Student: Which surface of the target does this nanobody cover?

Tutor: The target is a DUF4258 domain-containing protein from Bacillaceae, and the binder covers parts of two helices and the neighboring loops. The structures and binding effects here are computed, and only experiments could confirm them.

Student: Here are the sequences, each numbered sequentially rather than by an antibody scheme.

Target: MKGKKKEIIKQIQKVLLNKDGIIRVGKHTKDHFIDRGYVRGDIVRCILSGQLNEVQIGWNFRLEKYTPKFVIEGKDLDDNPMVVVLSQDMENIYSVVTIMPPHDRSRFKNCI

Starting binder: EVQLVESGGGLVQAGGSLRLSCVASGIIFSDSLLAWYRQPPGNERDWVATIFTDITMYADSVKGRFTVSRDNAKNTLYLQMNSLEPEDTATYYCWDKFKDIWGQGTLVTVSS

The two are predicted to dock like this:
């Protein structure tokens, strides 16, 4: 399955690089990830530097059915390990389902 | 008023080199996913190269010959094109994916 995983991550990266491609982050997901110190650049860098770890099956709230979830291991902007989980909503659209936090929170300095 | 302006195009002999520039106003490039596209005469725009942070990616047809880079102090994106071939003849465009803004293009003609 290594060859298939490499093809899948290349396709996801192609969507991110394509002029018509979209990676969505919902408001609730965004607010949660800001509290953990993540920014959009962390997600982008993780996907572009990452590898597909596994494909899970999970509920897709937008499509109201079970769909594949793509677990990508990569690096955030500070080179810390990061995991981004994506679901595919359409051929050219992915949504961020969840993010695993970095072990080091040093860049999260803007306390409210 | 966000604008991207390409320059540096021209006529060059096969095997030659050329450096394209794209100067941005109204945005800060350091936070953006930036790309070069090219449109050969009578054809669609084709992806050439992308830069985000320290990550660069290239189309197979230009890999090893072209280098994308940027100068954050000048808010400028570059494309160094070496070992040019007649098939590299095209109008070259810069693109900011996050803002979905294109430049007006600069023409590169590679003669035999």
């Amino acid at each position: 399955m290594k060859g298939k995983k490499k093809e899948i991550i290349k396709q996801i990266q192609k969507v991110l690089l394509n002029k018509d491609g979209i990676i969505r982050v919902g408001k609730h997901t965004k607010d949660h990830f800001i509290d953990r110190g993540y920014v959009r650049g962390d997600i982008v860098r993780c996907i572009l530097s990452g590898q597909l770890n596994e494909v899970q099956i999970g509920w897709n709230f937008r499509l109201e059915k079970y769909t594949p979830k793509f677990v990508i291991e990569g690096k955030d902007l500070d080179d810390n390990p990061m995991v981004v989980v994506l679901s595919q909503d359409m051929e050219n659209i992915y949504s961020v389902v969840t993010i695993m936090p970095p072990h080091d929170r040093s860049r999260f300095k803007n306390c409210i | 008023e966000v604008q991207l302006v390409e320059s540096g195009g021209g006529l060059v002999q096969a095997g030659g080199s050329l450096r394209l520039s794209c100067v941005a106003s109204g945005i800060i490039f350091s936070d953006s996913l930036l790309a070069w596209y090219r449109q050969p005469p009578g054809n669609e725009r084709d992806w050439v190269a992308t830069i985000f942070t320290d990550i660069t990616m290239y189309a197979d047809s230009v890999k090893g010959r072209f280098t994308v880079s940027r100068d954050n102090a000048k808010n400028t994106l570059y494309l160094q094109m070496n070992s040019l071939e007649p098939e590299d003849t095209a109008t070259y465009y810069c693109w900011d994916k996050f803002k979905d803004i294109w430049g007006q293009g600069t023409l590169v003609t590679v003669s035999s």

Step 1 is F52L/D54N/I55S, in CDR2. What do those residues touch?

Tutor: F52 packs on target G41, V44, R45, L48 and L77, D54 forms a salt bridge with R45, and I55 lies against R45, L48 and S49. Predicted affinity falls sharply, with no reliable pose. Losing nonpolar bulk and a charge together may explain it.

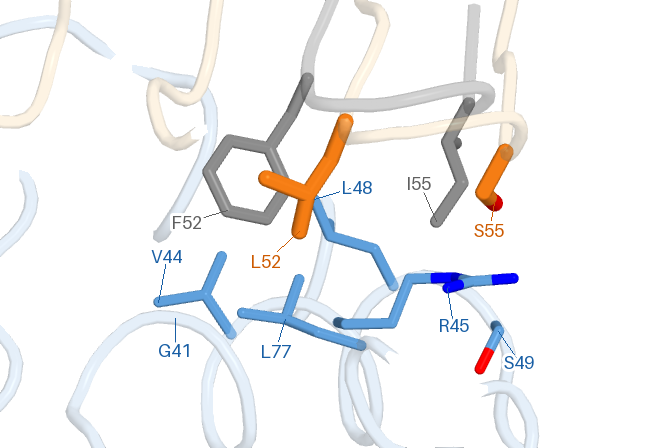
F52L and I55S near target V44, R45 and L48, with old side chains gray, new ones orange and target residues blue. Throughout, dashed lines are the polar contacts of just the one model drawn; the text goes by what most predictions agree on, which may be fewer bonds.

Student: What about D54T/F98W?

Tutor: D54 pairs with target R45, and F98 in CDR3 rests on target R40. The pair is computed to be unfavorable, and placement is uncertain. Threonine cannot keep the salt bridge, though the larger ring could also matter.

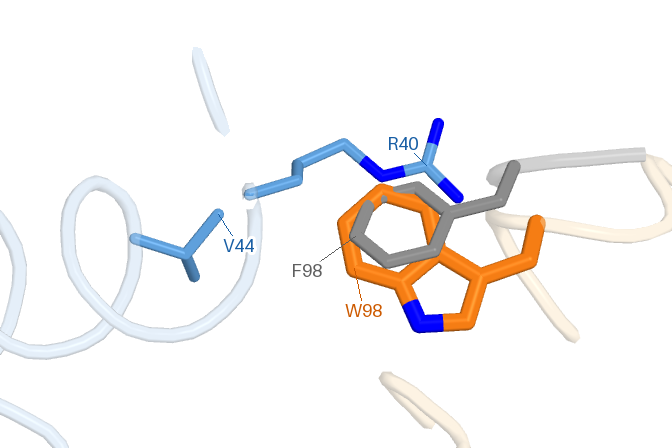
F98W beside target R40 and V44.

Student: And M57Y/K97T?

Tutor: M57 in CDR2 covers target L17 and L48, while K97 in CDR3 hydrogen-bonds to the target backbone at L16, N18 and G21. Predicted affinity is much lower, without a dependable pose. Threonine is probably too short to reach that backbone.

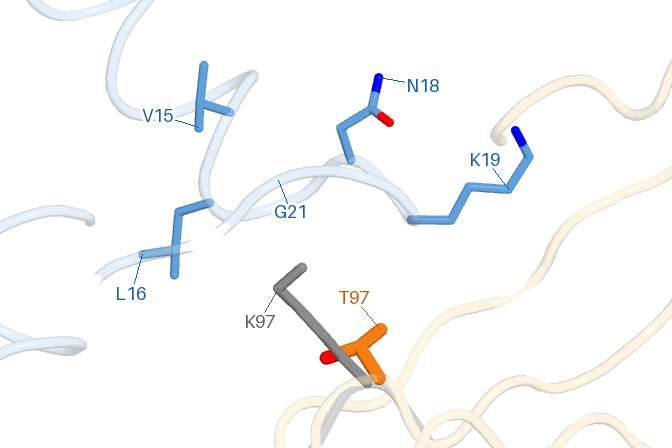
K97T overlaid on the earlier pose, near target L16, N18 and G21.

Student: I55D/K97N changes the isoleucine on target L48 and that same lysine.

Tutor: Predicted affinity falls steeply, and no clear arrangement emerges. Aspartate likely suits the leucine surface poorly, and asparagine lacks lysine's length and charge.

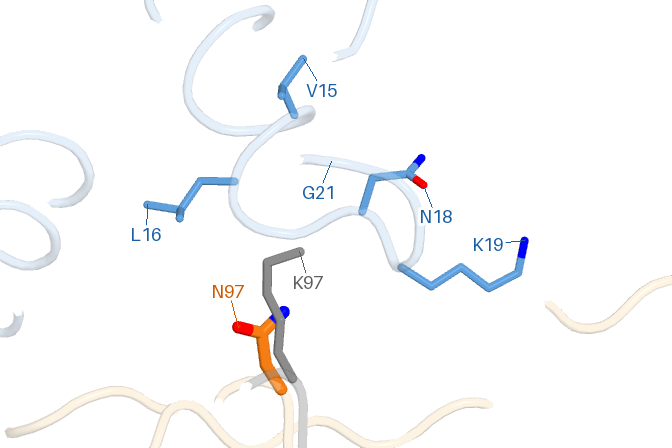
K97N overlaid on the earlier pose, near target L16, N18 and G21.

Student: How does L33F/F52G/I55V fare?

Tutor: L33 in CDR1 only grazes target L16, L17 and V44, whereas F52 and I55 pack on the helix bearing target L48. The combination is computed to be strongly unfavorable, with no trustworthy pose. Glycine plausibly leaves a hole where the ring sat.

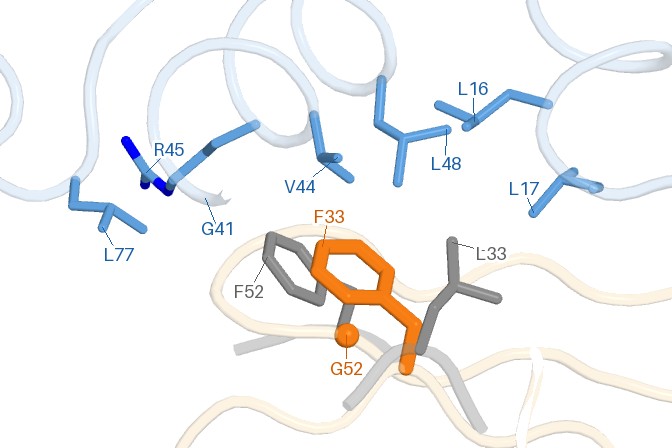
L33F and F52G overlaid on the earlier pose, near target L16, V44 and L48.

Student: Still from the start, what does D31E/L33F/M57F do?

Tutor: D31 in CDR1 has no steady contact, L33 brushes the target, and M57 covers target L17 and L48. Predicted affinity rises greatly, making this the best design so far. F33 packs on target L16, L17, V44 and L48, and F57 adds Q13, while E31 stays uninvolved. Binder Y37 and T53 also gain contacts with target K19 and R45, respectively. The rings probably fill the nonpolar patch better, though no substitution is isolated.

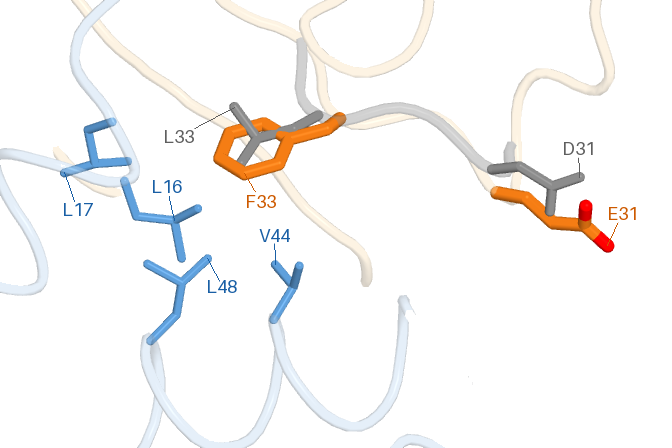
L33F and D31E, with target L16, L17, V44 and L48.

Student: From that design, what about F52S/W95E?

Tutor: F52 sits among target V44, L48 and L77, and W95 in CDR3 lies on target K19. Predicted affinity is far lower, and the pose is unresolved. Glutamate could in principle pair with lysine, but losing both rings likely costs too much packing.

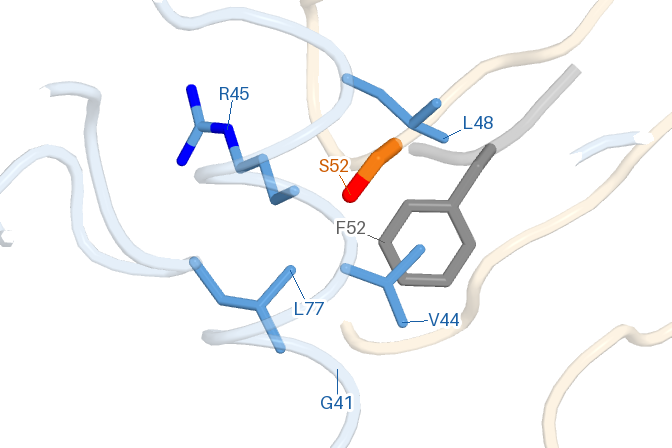
F52S near target V44, L48 and L77.

Student: F33L/F57S replaces both recently added rings, which share target L17 and L48.

Tutor: Predicted affinity falls. L33 again just skims the target, S57 hardly reaches target L17, and binder W47 loses L17. That supports the idea that the rings supply useful packing.

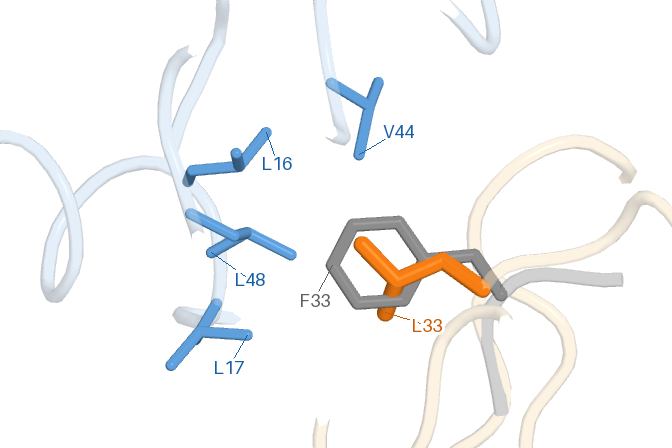
F33L beside target L16, L17, V44 and L48.

Student: And T50L/I55V?

Tutor: In CDR2, T50 touches target L17, and I55 touches target L48 and S49. This is computed to be very unfavorable, with no settled pose. Leucine may crowd position 50, or valine may fall short at 55.

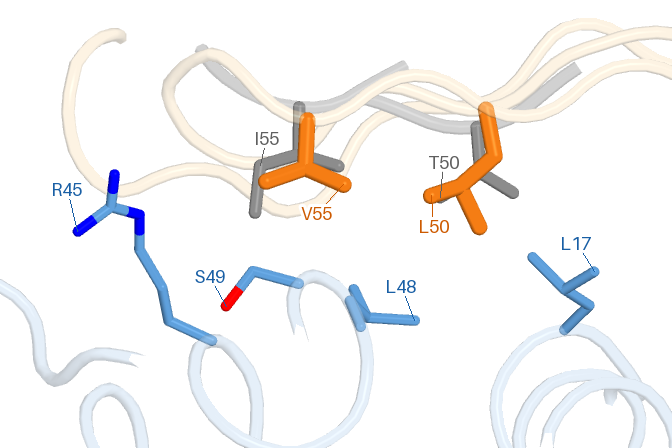
I55V and T50L near target L17, L48 and S49.

Student: What happens with F52L/F98P?

Tutor: Both phenylalanines touch target V44, with F98 also on target R40. Predicted affinity falls a long way, and the binder cannot be placed reliably. Two rings are gone, and proline may distort CDR3.

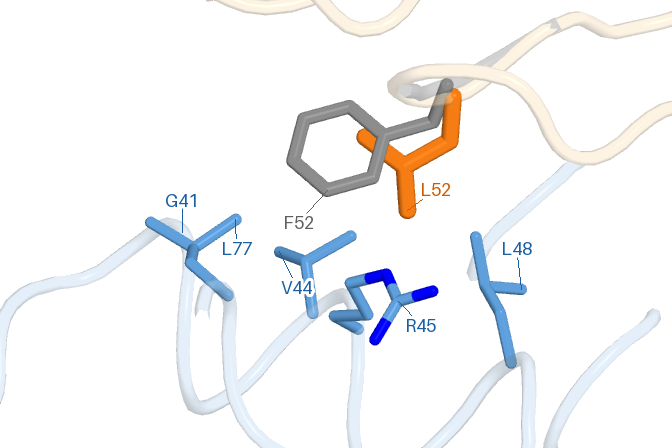
F52L overlaid on the earlier pose, near target V44, L48 and L77.

Student: What about S30P/K97R?

Tutor: S30 in CDR1 has no steady contact, and K97 now bonds to the target backbone at L16 and N18. Predicted affinity is higher, so this becomes the best design so far. R97 bonds to both plus G21, probably because its guanidinium group can serve several carbonyls at once. P30 stays clear of the target but might stiffen its loop, so the credit is unassigned.

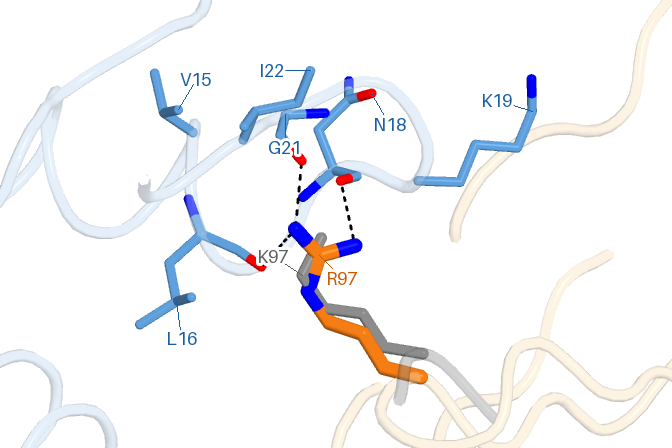
K97R near target L16, N18 and G21.

Student: Building on that, T50Y/W95E changes the residues on target L17 and K19.

Tutor: The computed effect is highly unfavorable, leaving no credible pose. Tyrosine may be too large at 50, and glutamate gives up tryptophan's broad face.

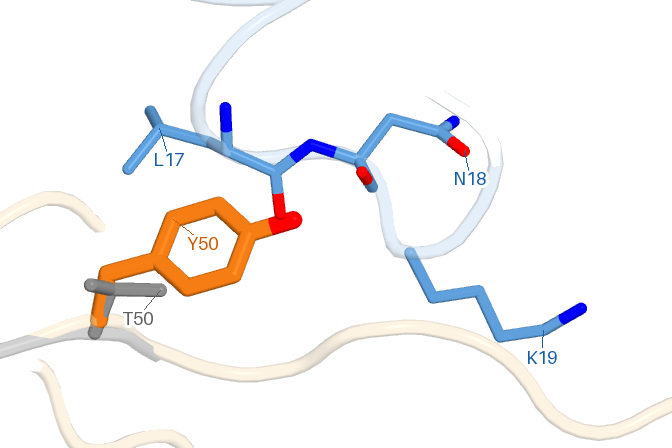
T50Y overlaid on the earlier pose, near target L17, N18 and K19.

Student: And F52Y/R97Q?

Tutor: F52 nestles against target G41, V44 and L48, and R97 holds the target backbone. Predicted affinity is much lower, with placement in doubt. The added hydroxyl may not fit, or neutral glutamine may hold the carbonyls less well.

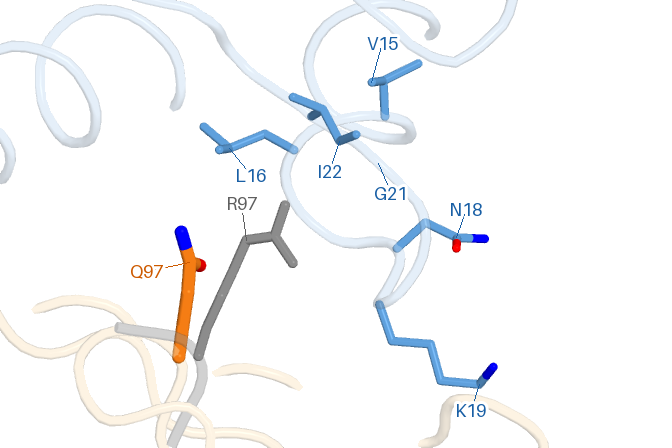
R97Q overlaid on the earlier pose, near target L16, N18 and G21.

Student: How about F33L/R97N?

Tutor: F33 packs on target L16, L17, V44 and L48, and R97 bonds to the backbone nearby. Predicted affinity falls heavily, and no firm pose results. Both replacements are smaller, likely weakening packing and hydrogen bonding together.

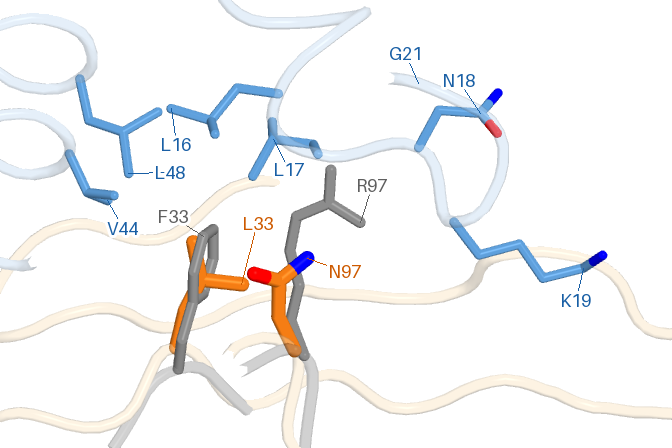
F33L and R97N near target L16, N18, G21 and V44.

Student: What does F33W/F52I/T53N do?

Tutor: Both phenylalanines cover target V44 and L48, and T53 in CDR2 hydrogen-bonds to target R45. The set is computed to be strongly unfavorable. W33 keeps only target L16 and V44, I52 only V44, and N53 bonds to the L77 backbone instead. Binder D54 loses its salt bridge and I55 its packing, suggesting that the binder shifts.

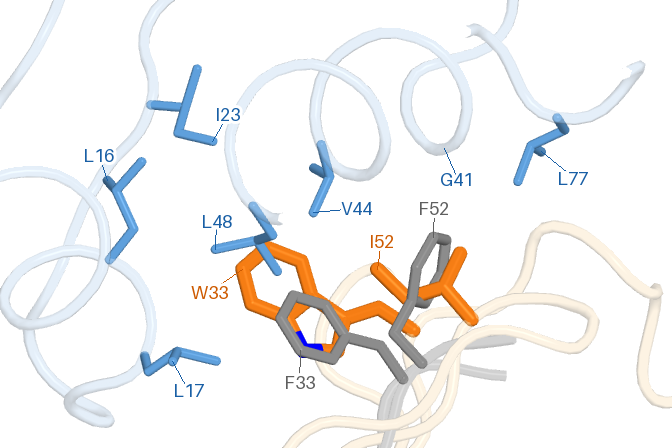
F52I and F33W near target L16, V44, L48 and L77.

Student: And F52E/F57W?

Tutor: Both old rings touch target L48, with F57 also on Q13 and L17. Predicted affinity is far lower, with no convincing pose. A charge in the largely nonpolar site at 52 is probably costly, and tryptophan's own effect is unclear.

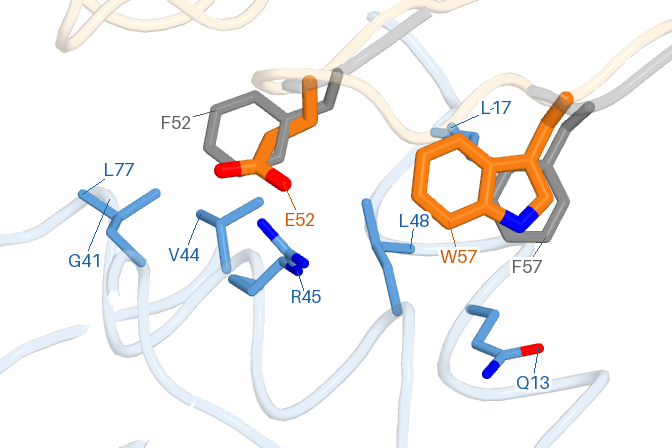
F52E and F57W near target L17, V44 and L48.

Student: F52A/T53D changes two residues that touch target R45.

Tutor: Predicted affinity falls sharply. D53 makes a salt bridge with R45, but A52 scarcely meets target V44 and L48, and binder F33 loses L48. The new charge pair apparently cannot make up for the lost packing.

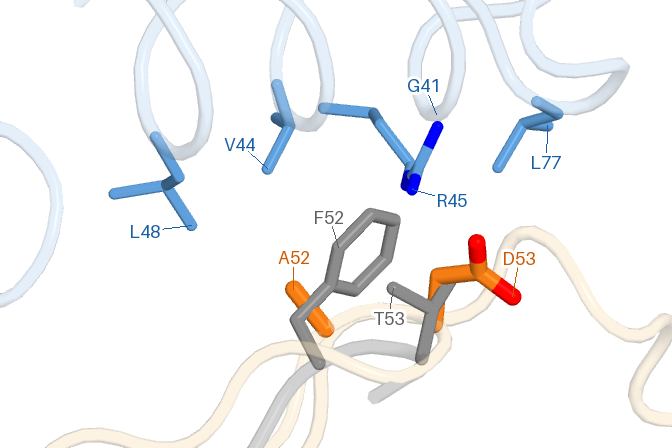
F52A and T53D near target V44, R45 and L48.

Student: What about S32A/I55L?

Tutor: S32 in CDR1 has no steady contact, and I55 lies on target L48 and S49. Predicted affinity rises, and both substitutions are kept. L55 touches the same residues and A32 none steadily, while binder F33 loses target L17 and F57 loses Q13. The contacts do not explain this gain.

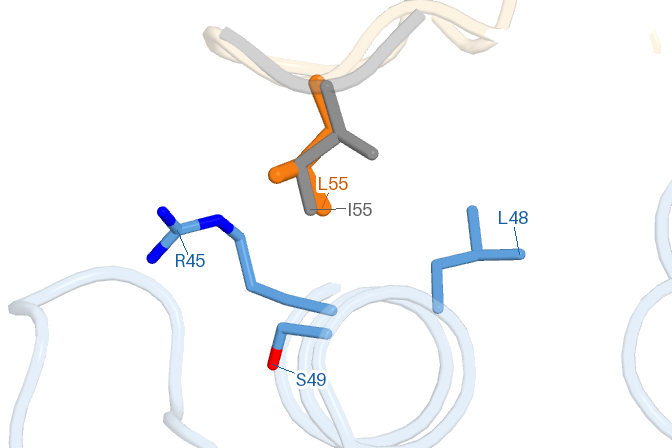
I55L beside target R45, L48 and S49.

Student: Which design is best overall?

Tutor: That one, carrying S30P/D31E/S32A/L33F/I55L/M57F/K97R. Its predicted affinity is far higher than the start's, and its modelled interface is confident.

Final binder: EVQLVESGGGLVQAGGSLRLSCVASGIIFPEAFLAWYRQPPGNERDWVATIFTDLTFYADSVKGRFTVSRDNAKNTLYLQMNSLEPEDTATYYCWDRFKDIWGQGTLVTVSS

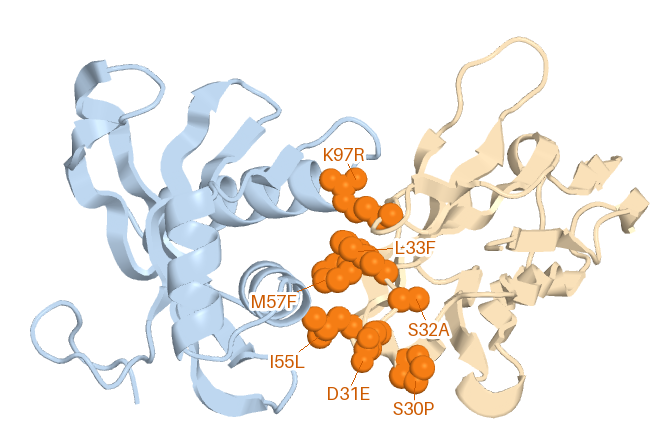
The final complex, with the target pale blue, the binder pale orange and the changed side chains as orange spheres.

Student: So what does this target want from a binder?

Tutor: The predictions favor phenylalanines at binder positions 33, 52 and 57, with leucine at 55, over the nonpolar patch of target L16, L17, V44 and L48. They favor a long, positive hydrogen-bond donor at 97, arginine in the best design, for the target backbone at L16, N18 and G21. Around these, binder T53 and D54 engage target R45, W95 covers K19, and F98 rests on R40 and V44.

Substitutions always came in groups, so single positions remain uncertain. Still, the predictions argue against replacing F52 or W95, putting bulk at 50, using small or polar residues at 55, removing the charge at 54, or placing a shorter, neutral side chain at 97.